The starting design is a 90-residue helical minibinder that lies across the strands and loops of its target, a bacterial pentapeptide repeat-containing protein.

Target sequence: MDFTAHQAPMALQRLKDQGGFNGDRIESCAMPTVFASGSDWLRTVVEKSDLAEGNLAGTRIRETTFAHTALRKARLRAARLERVELYFCDLNEIDAAQLSGRRLKVHGCEAMNAVFSGASLSVARFEDTKLYRAKFDGALIVRTVFADARLGAASMEKADFSGAKLIDVSMRGANLMAASFARAMLIGVDLRDAALAGADFSGATTIGCRLPAEFGS

Starting binder sequence: DDDNKDPYKILTPEEQEEVFDRLFEKYYNEKAERFPKKAEGYSKDWALRTAKRVIRKWDLFLGTRKEIREYVKAVLSVYLGSDDDADEDR

Backbone model:
């Protein structure tokens, strides 16, 4: 079903009655603080909508696209995402701790101060995305792509970047203590001022990277 | 055909650009056939712009066919994947 701007109450009612969305389109709907915890979203398109501060904790989201949509401060803790795409969304300050993401695509988004601590990101992509001061502590970021991503001052202590691929990425001033870059590919990655104590680069490939002065750049 | 030319010869700046564009197009098309799901959801022009931006931003010297080939293949593995990816991720 297609829900448009004045039909936001109907979309909220669908969520209550069906426990989620399936094959629905939500366009220009204002649903701030929506309560969707534990719901199931399948083959849905959300565009130009407001879900700011929404409770999406524990939500199962599959084959769903969010475009030009506000999710600022939304709670996505322990959500399970599969084949989810976010285009040009406001993801600033989301709580995505323990999020499980497979084939998650984040493109052109703002996600400053976003929390992904303990998240498991498999075959994910963060592209053209602002992640300044984001937290990825203890996250599994294996085989995940970061392209044109800004991770300045991000906290990524003990994060696992094994097999990850990074191109044109800033991690200036990031905390990467005890992080793993085993077999990662780093192309044009700025690590100046980053904390790299205990980081593992076994088998990594680097092209045009900048290192902190203590590592001999 | 660039495969039949000296991979270590230092190219002029004009040759470097021509070889780069030609190899990028060639390897992009080859990768897109092997990774159709990723190629379907991805802009070739964006990958090309990023590759050239990295060269300028980091002042990379890609003076030979070998260096250009290796760089292009590395960039495309970021966007379109590699043979190590699981079949369902291709």
């Amino acid at each position: 079903m297609d829900f448009t701007a004045h039909q936001a109450p109907m979309a909220l009612q669908r969520l209550k009655d069906q426990g989620g969305f399936n094959g629905d389109r939500i366009e220009s709907c204002a649903m701030p603080t929506v309560f969707a915890s534990g719901s199931d979203w399948l083959r849905t398109v959300v565009e130009k909508s407001d879900l700011a501060e929404g409770n999406l904790a524990g939500t199962r989201i599959r084959e769903t696209t969010f475009a030009h949509t506000a999710l600022r401060k939304a709670r996505l803790r322990a959500a399970r995402l599969e084949r989810v795409e976010l285009y040009f969304c406001d993801l600033n300050e989301i709580d995505a701790a323990q999020l499980s993401g497979r084939r998650l695509k984040v493109h052109g988004c703002e996600a400053m101060n976003a929390v992904f601590s303990g998240a498991s990101l498999s075959v994910a992509r963060f592209e053209d995305t602002k992640l300044y001061r984001a937290k990825f502590d203890g996250a599994l970021i294996v085989r995940t792509v970061f392209a044109d991503a800004r991770l300045g001052a991000a906290s990524m202590e003990k994060a696992d970047f094994s097999g990850a691929k990074l191109i044109d990425v800033s991690m200036r001033g990031a905390n990467l203590m005890a992080a793993s870059f085993a077999r990662a590919m780093l192309i044009g990655v700025d690590l100046r001022d980053a904390a790299l104590a205990g980081a593992d680069f076994s088998g990594a490939t680097t092209i045009g990277c900048r290192l902190p002065a203590e590592f001999g750049s | 055909d660039d495969d039949n030319k000296d991979p270590y010869k230092i190219l002029t700046p004009e040759e470097q650009e021509e070889v780069f564009d030609r190899l990028f197009e060639k390897y992009y098309n080859e990768k897109a056939e092997r990774f159709p799901k990723k190629a379907e959801g991805y802009s070739k022009d964006w990958a090309l712009r990023t590759a050239k931006r990295v060269i300028r931003k980091w002042d990379l010297f890609l003076g030979t066919r070998k260096e250009i080939r290796e760089y292009v293949k590395a960039v495309l593995s970021v966007y379109l994947g590699s043979d190590d990816d699981a079949d369902e991720d291709r």

All structures and changes in binding described here come from computation, not measurement.

The binder's third and fourth helices gather T50, V54, V75, V78 and Y79 around target I167, while binder R53 and K57 form salt bridges with target D168. The binder's acidic tail reaches target R102, R103 and R143. Each variant is compared with the parent sequence, meaning the best design up to that point.

Q: Binder W58, in the third helix, rests against target G188, V189, D190 and R210. Does W58Y sacrifice binding strength?

A: No, predicted strength improves, and W58Y enters the parent sequence. The tyrosine lies against target G188, V189, G208 and R210 and hydrogen-bonds to the backbone of G188 and D190. It probably suits this loop by combining aromatic packing with a hydroxyl that reaches exposed backbone.

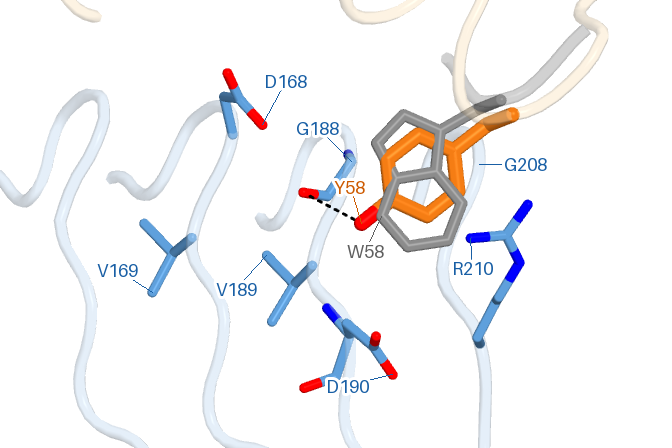
W58Y, with the old side chain in gray, the new one in orange, and target residues including G188, D190 and R210 in blue. These views use one predicted model apiece and draw its polar contacts as dashes; the description keeps to bonds found in a majority of the models.

Q: Consider L60Y, at a binder loop leucine that only grazes target I207 and G208. Does it raise, lower, or preserve binding?

A: It lowers predicted binding, so L60 stays. The tyrosine makes fuller contact with both residues, and binder Y71 gains contact with target I187. These added contacts do not explain the loss, though the large ring may be awkward to accommodate.

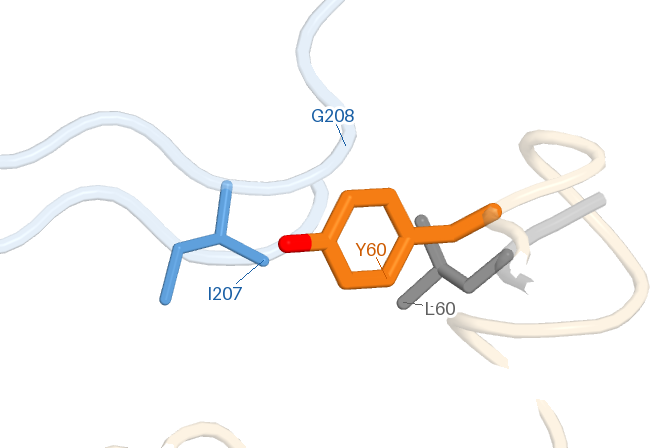
L60Y beside target I207 and G208.

Q: Binder Y79, in the fourth helix, packs against target A147 and I167, while binder L60 skims target I207 and G208. Does L60Y+Y79I weaken or strengthen binding?

A: It greatly weakens modelled binding and is set aside. Y60 contacts target I207, and I79 makes a backbone hydrogen bond to target R125 but loses the tyrosine's packing. Since the pair fares worse than L60Y alone, the shorter isoleucine probably cannot cover the nonpolar surface that the ring reaches.

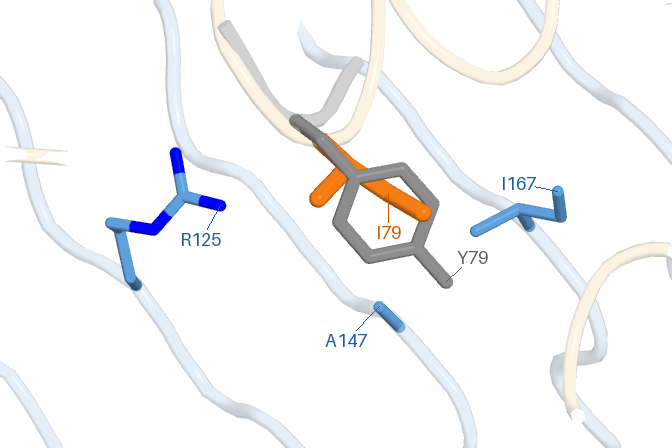
Y79I with target R125, A147 and I167.

Q: Binder K37, in the second helix, has no lasting target contact, while D89 in the tail forms salt bridges with target R102 and R103. Should K37L+D89T be avoided?

A: Not necessarily; the pair is predicted to be neutral, and the parent sequence stands. L37 finds no partner, and T89 gives up both bridges, merely brushing target R103. Those bridges may be worth little on a tail that is probably mobile and exposed to water.

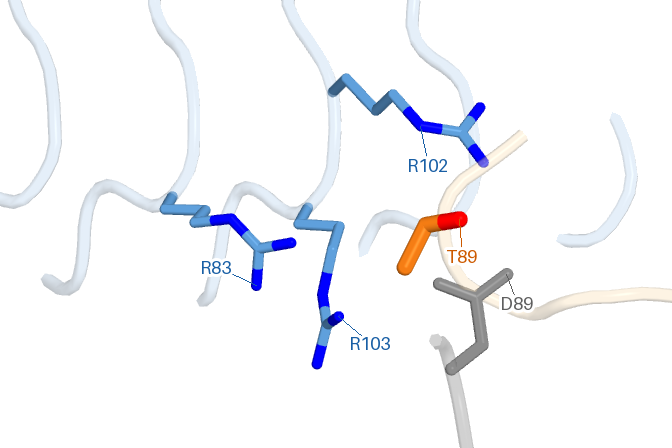
D89T near target R83, R102 and R103, with the old binder superimposed on the new pose.

Q: Binder E30, in the first helix, makes no consistent contact with the target. Does E30L sacrifice binding strength?

A: No, computed strength is preserved, though the replacement is not kept. Leucine also stays clear of the target, which likely explains the indifference. A backbone hydrogen bond from binder G41 to target K105 disappears at no evident cost.

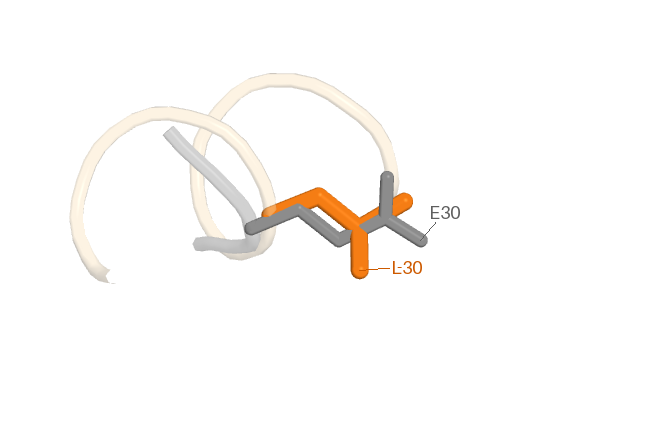
E30L, with no target residue near enough to be drawn.

Q: Consider E88A, at a tail glutamate that pairs with target R102 in the parent sequence. Does it raise, lower, or preserve binding?

A: It preserves predicted binding, and E88 stays. Alanine loses the salt bridge and makes no stable contact in its place, again suggesting that an individual charge pair in the tail is dispensable.

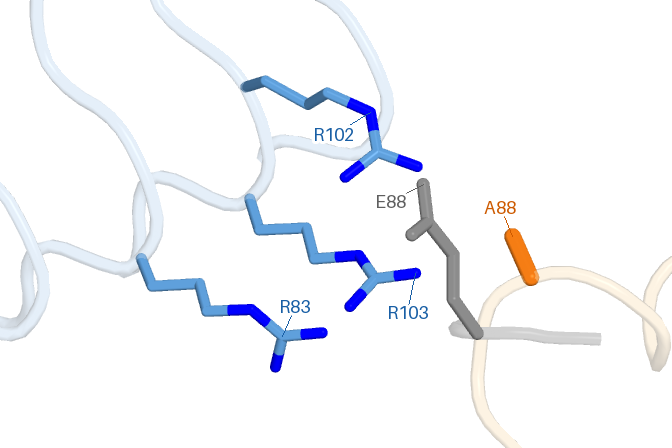
E88A with target R83, R102 and R103.

Q: Binder A86, also in the tail, has no regular partner on the target. Does A86Q weaken or strengthen binding?

A: Neither; modelled binding is steady, and the parent sequence is unchanged. The longer glutamine just reaches target R143, apparently too lightly to matter.

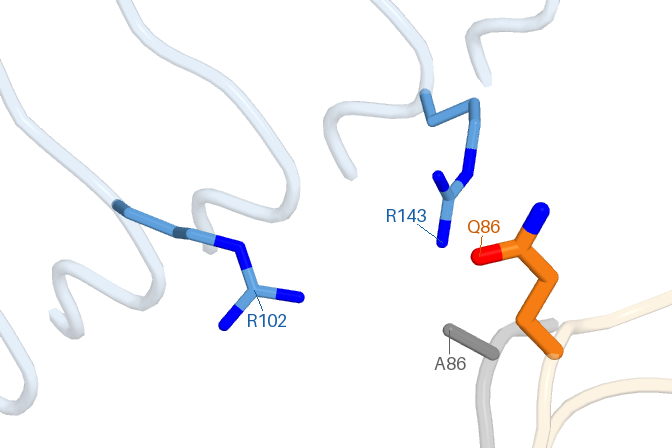
A86Q near target R102 and R143.

Q: Binder Y79 covers target A147 and I167, and binder D89 pairs with target R102 and R103. Should Y79E+D89E be avoided?

A: Yes, predicted binding drops sharply, and neither replacement is kept. E79 makes a backbone hydrogen bond to target R125 but loses the ring's packing, while E89 only skims target R103 and V123. The hydrogen bond from binder Y42 to target E127 also goes, as does the contact between binder A74 and target M185.

Neither replacement is isolated here, but an earlier variant tolerates losing the D89 bridges. The likelier cause is therefore Y79E, which puts a charge beside a nonpolar patch.

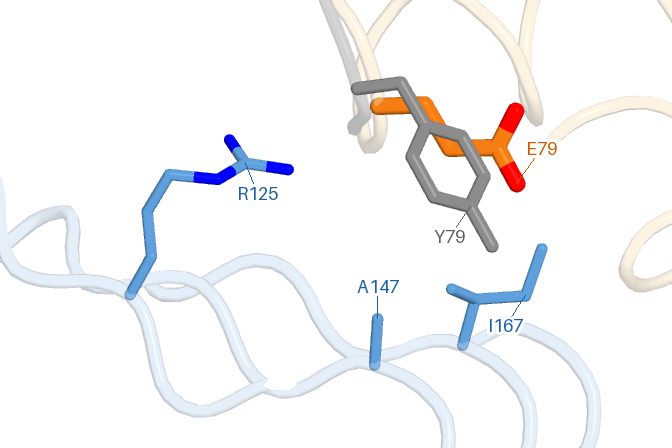
Y79E with target R125, A147 and I167.

Q: Binder S82, in the loop after the fourth helix, makes only glancing contact with target K165. Does S82D sacrifice binding strength?

A: No, expected strength is preserved, and the parent sequence keeps S82. The aspartate forms a salt bridge with target K165, and binder S77 gains a hydrogen bond to the same lysine. The cost of drawing these groups out of water may cancel their attraction.

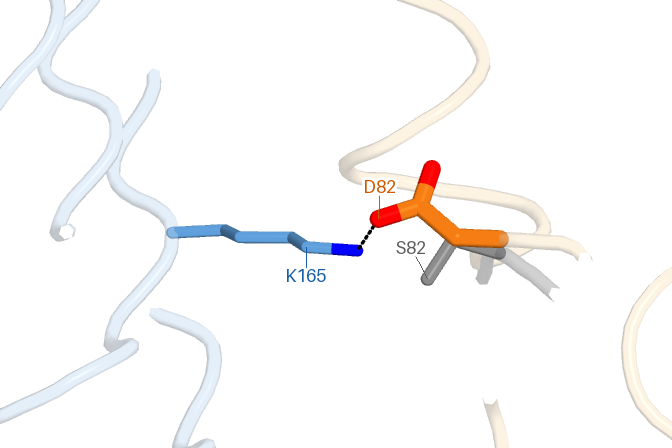
S82D beside target K165.

Q: Consider Y58R, at the binder tyrosine that hydrogen-bonds to the backbone of target G188 and D190 and lies against G188, V189, G208 and R210. Does it raise, lower, or preserve binding?

A: It lowers computed binding, so Y58 stays. Arginine retains the bond to target G188 and much of the packing, but loses the D190 bond and the V189 contact. It also brings a positive charge close to target R210. Repulsion and the missing contacts plausibly both contribute.

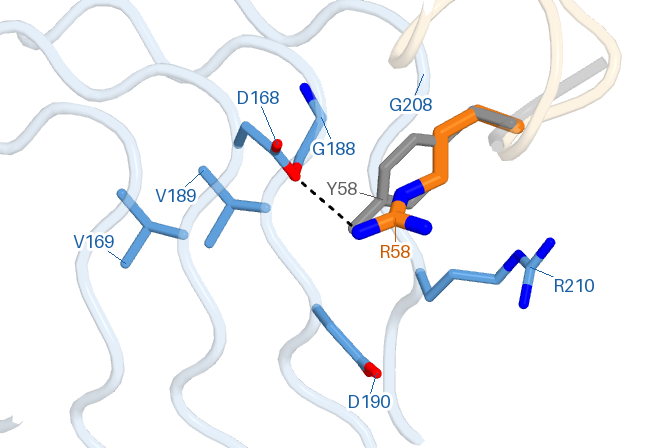
Y58R among target residues including G188, V189, D190 and R210.

Q: Binder S77, in the fourth helix, makes a backbone hydrogen bond to target K165. Does S77A weaken or strengthen binding?

A: Neither; predicted binding holds steady, and S77 remains. The backbone bond survives, and alanine settles against target M185 as binder A74 loses contact with it. One small nonpolar contact seems to be traded for another.

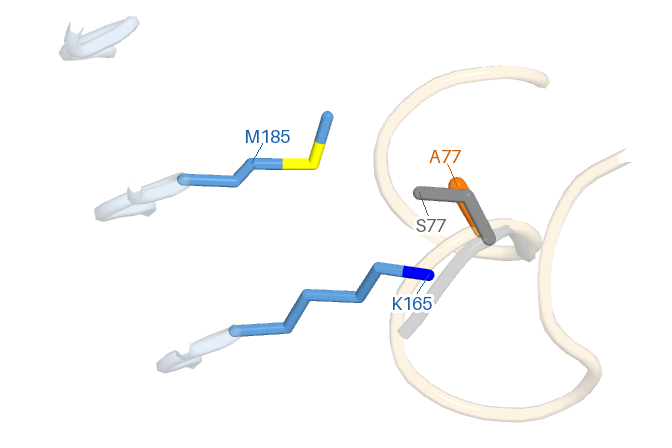
S77A with target K165 and M185.

Q: Binder D84, in the tail, lightly touches target R143. Should D84Q be avoided?

A: Not necessarily; it is neutral in the prediction, but is not carried forward. Glutamine has no persistent target contact, and the aspartate probably had little to lose.

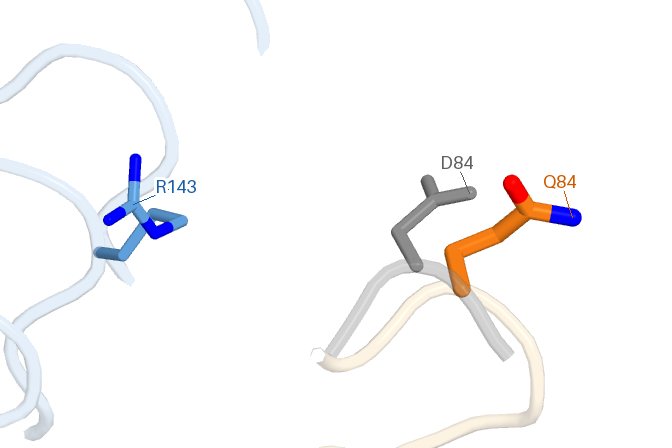
D84Q near target R143.

Q: Binder G41, in the second helix, makes a backbone hydrogen bond to target K105, while A47 in the third has no stable target contact. Does G41E+A47V sacrifice binding strength?

A: No, modelled strength improves, and both replacements join the parent sequence. E41 forms a salt bridge with target K105, while V47 remains off the interface. Nearby, binder V54 regains contact with target I167, and binder K57 and Y58 add packing and a hydrogen bond, respectively, with target D168. In exchange, binder W46, T50 and R53 lose their respective contacts with target E127, I167 and D148.

The new bridge is a plausible contributor, and glutamate generally favors a helix more than glycine does. Valine could also shift how the helices sit, so neither replacement can take the credit alone.

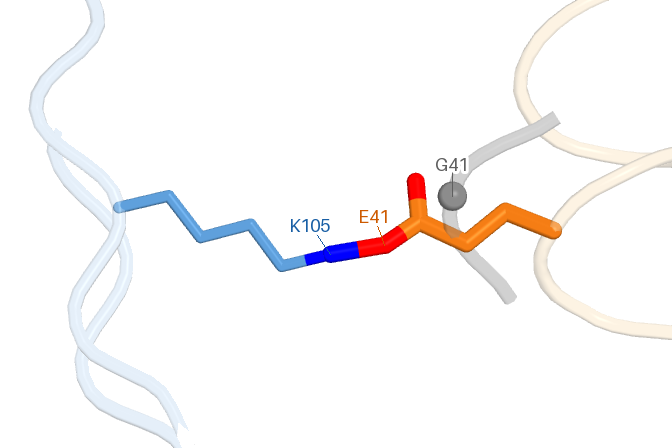
G41E beside target K105.

Q: Consider D84E, at the tail aspartate that still just brushes target R143. Does it raise, lower, or preserve binding?

A: It preserves predicted binding, and D84 stays. E84 makes a backbone hydrogen bond to target R143, and binder D85 gains a salt bridge with target K165. As with S82D, extra polar contacts in this region seem to add little.

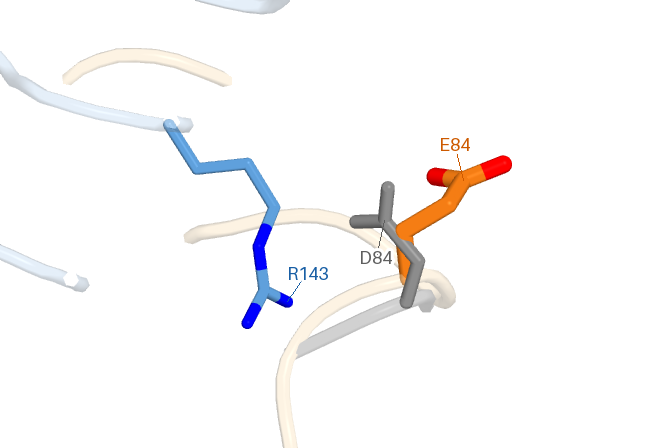
D84E near target R143.

Q: Binder E40, in the second helix, has no sustained target contact, and binder L60 sits at the fringe of target I207 and G208. Does E40K+L60I weaken or strengthen binding?

A: It strengthens computed binding, and both replacements are kept. I60 fits against target I207 and G208, K40 has no steady partner, and binder Y42 loses its packing against target E127.

Tyrosine at position 60 reaches the same residues yet fares worse, so any benefit from isoleucine probably depends on its compact, branched shape. E40K could also act through the binder's own charge balance, and this variant does not separate the two.

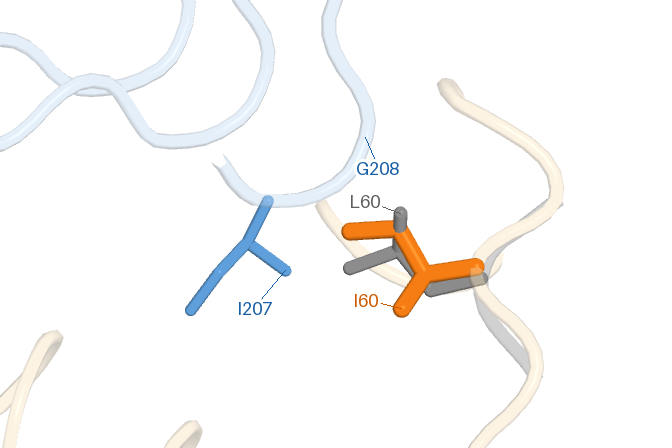
L60I with target I207 and G208.

Q: Which design ranks highest overall?

A: The one carrying E40K+G41E+A47V+W58Y+L60I. It is predicted to bind far better than the starting design, and its interface is modelled with confidence.

Final binder sequence: DDDNKDPYKILTPEEQEEVFDRLFEKYYNEKAERFPKKAKEYSKDWVLRTAKRVIRKYDIFLGTRKEIREYVKAVLSVYLGSDDDADEDR

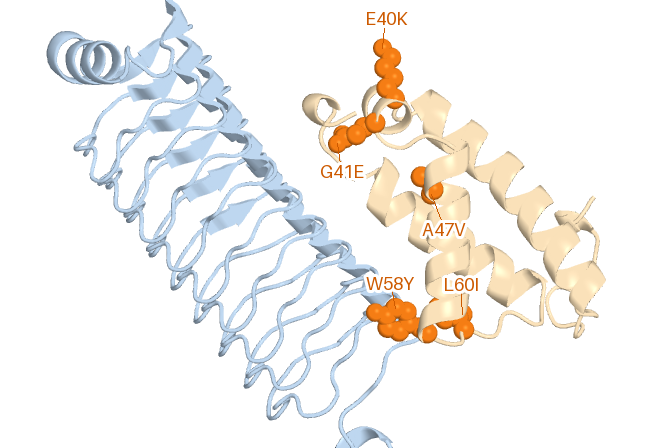
The whole final complex, with the target in pale blue, the binder in pale orange, and side chains that differ from the start as orange spheres.

Q: What does this target want from a binder?

A: The predictions favor nonpolar cover over target A147, I167, M185, I187 and I207, supplied by binder V54, Y71, A74, V75, V78 and Y79. Of these only position 79 is varied, and tyrosine appears important there. At binder position 58 they favor tyrosine over tryptophan or arginine, probably because it packs and hydrogen-bonds at the target's G188 loop without adding charge. Beside it, binder R53 and K57 pair with target D168.

The best design also offers a compact isoleucine at 60 to target I207 and G208, and an acidic residue at 41 to target K105, though each is favored only alongside a second replacement.

The predictions argue against a bulky tyrosine at binder position 60, a positive charge at 58 next to target R210, and exchanging the ring at 79 for a shorter or acidic side chain. Adding or removing individual salt bridges along the binder's acidic tail is expected to change little.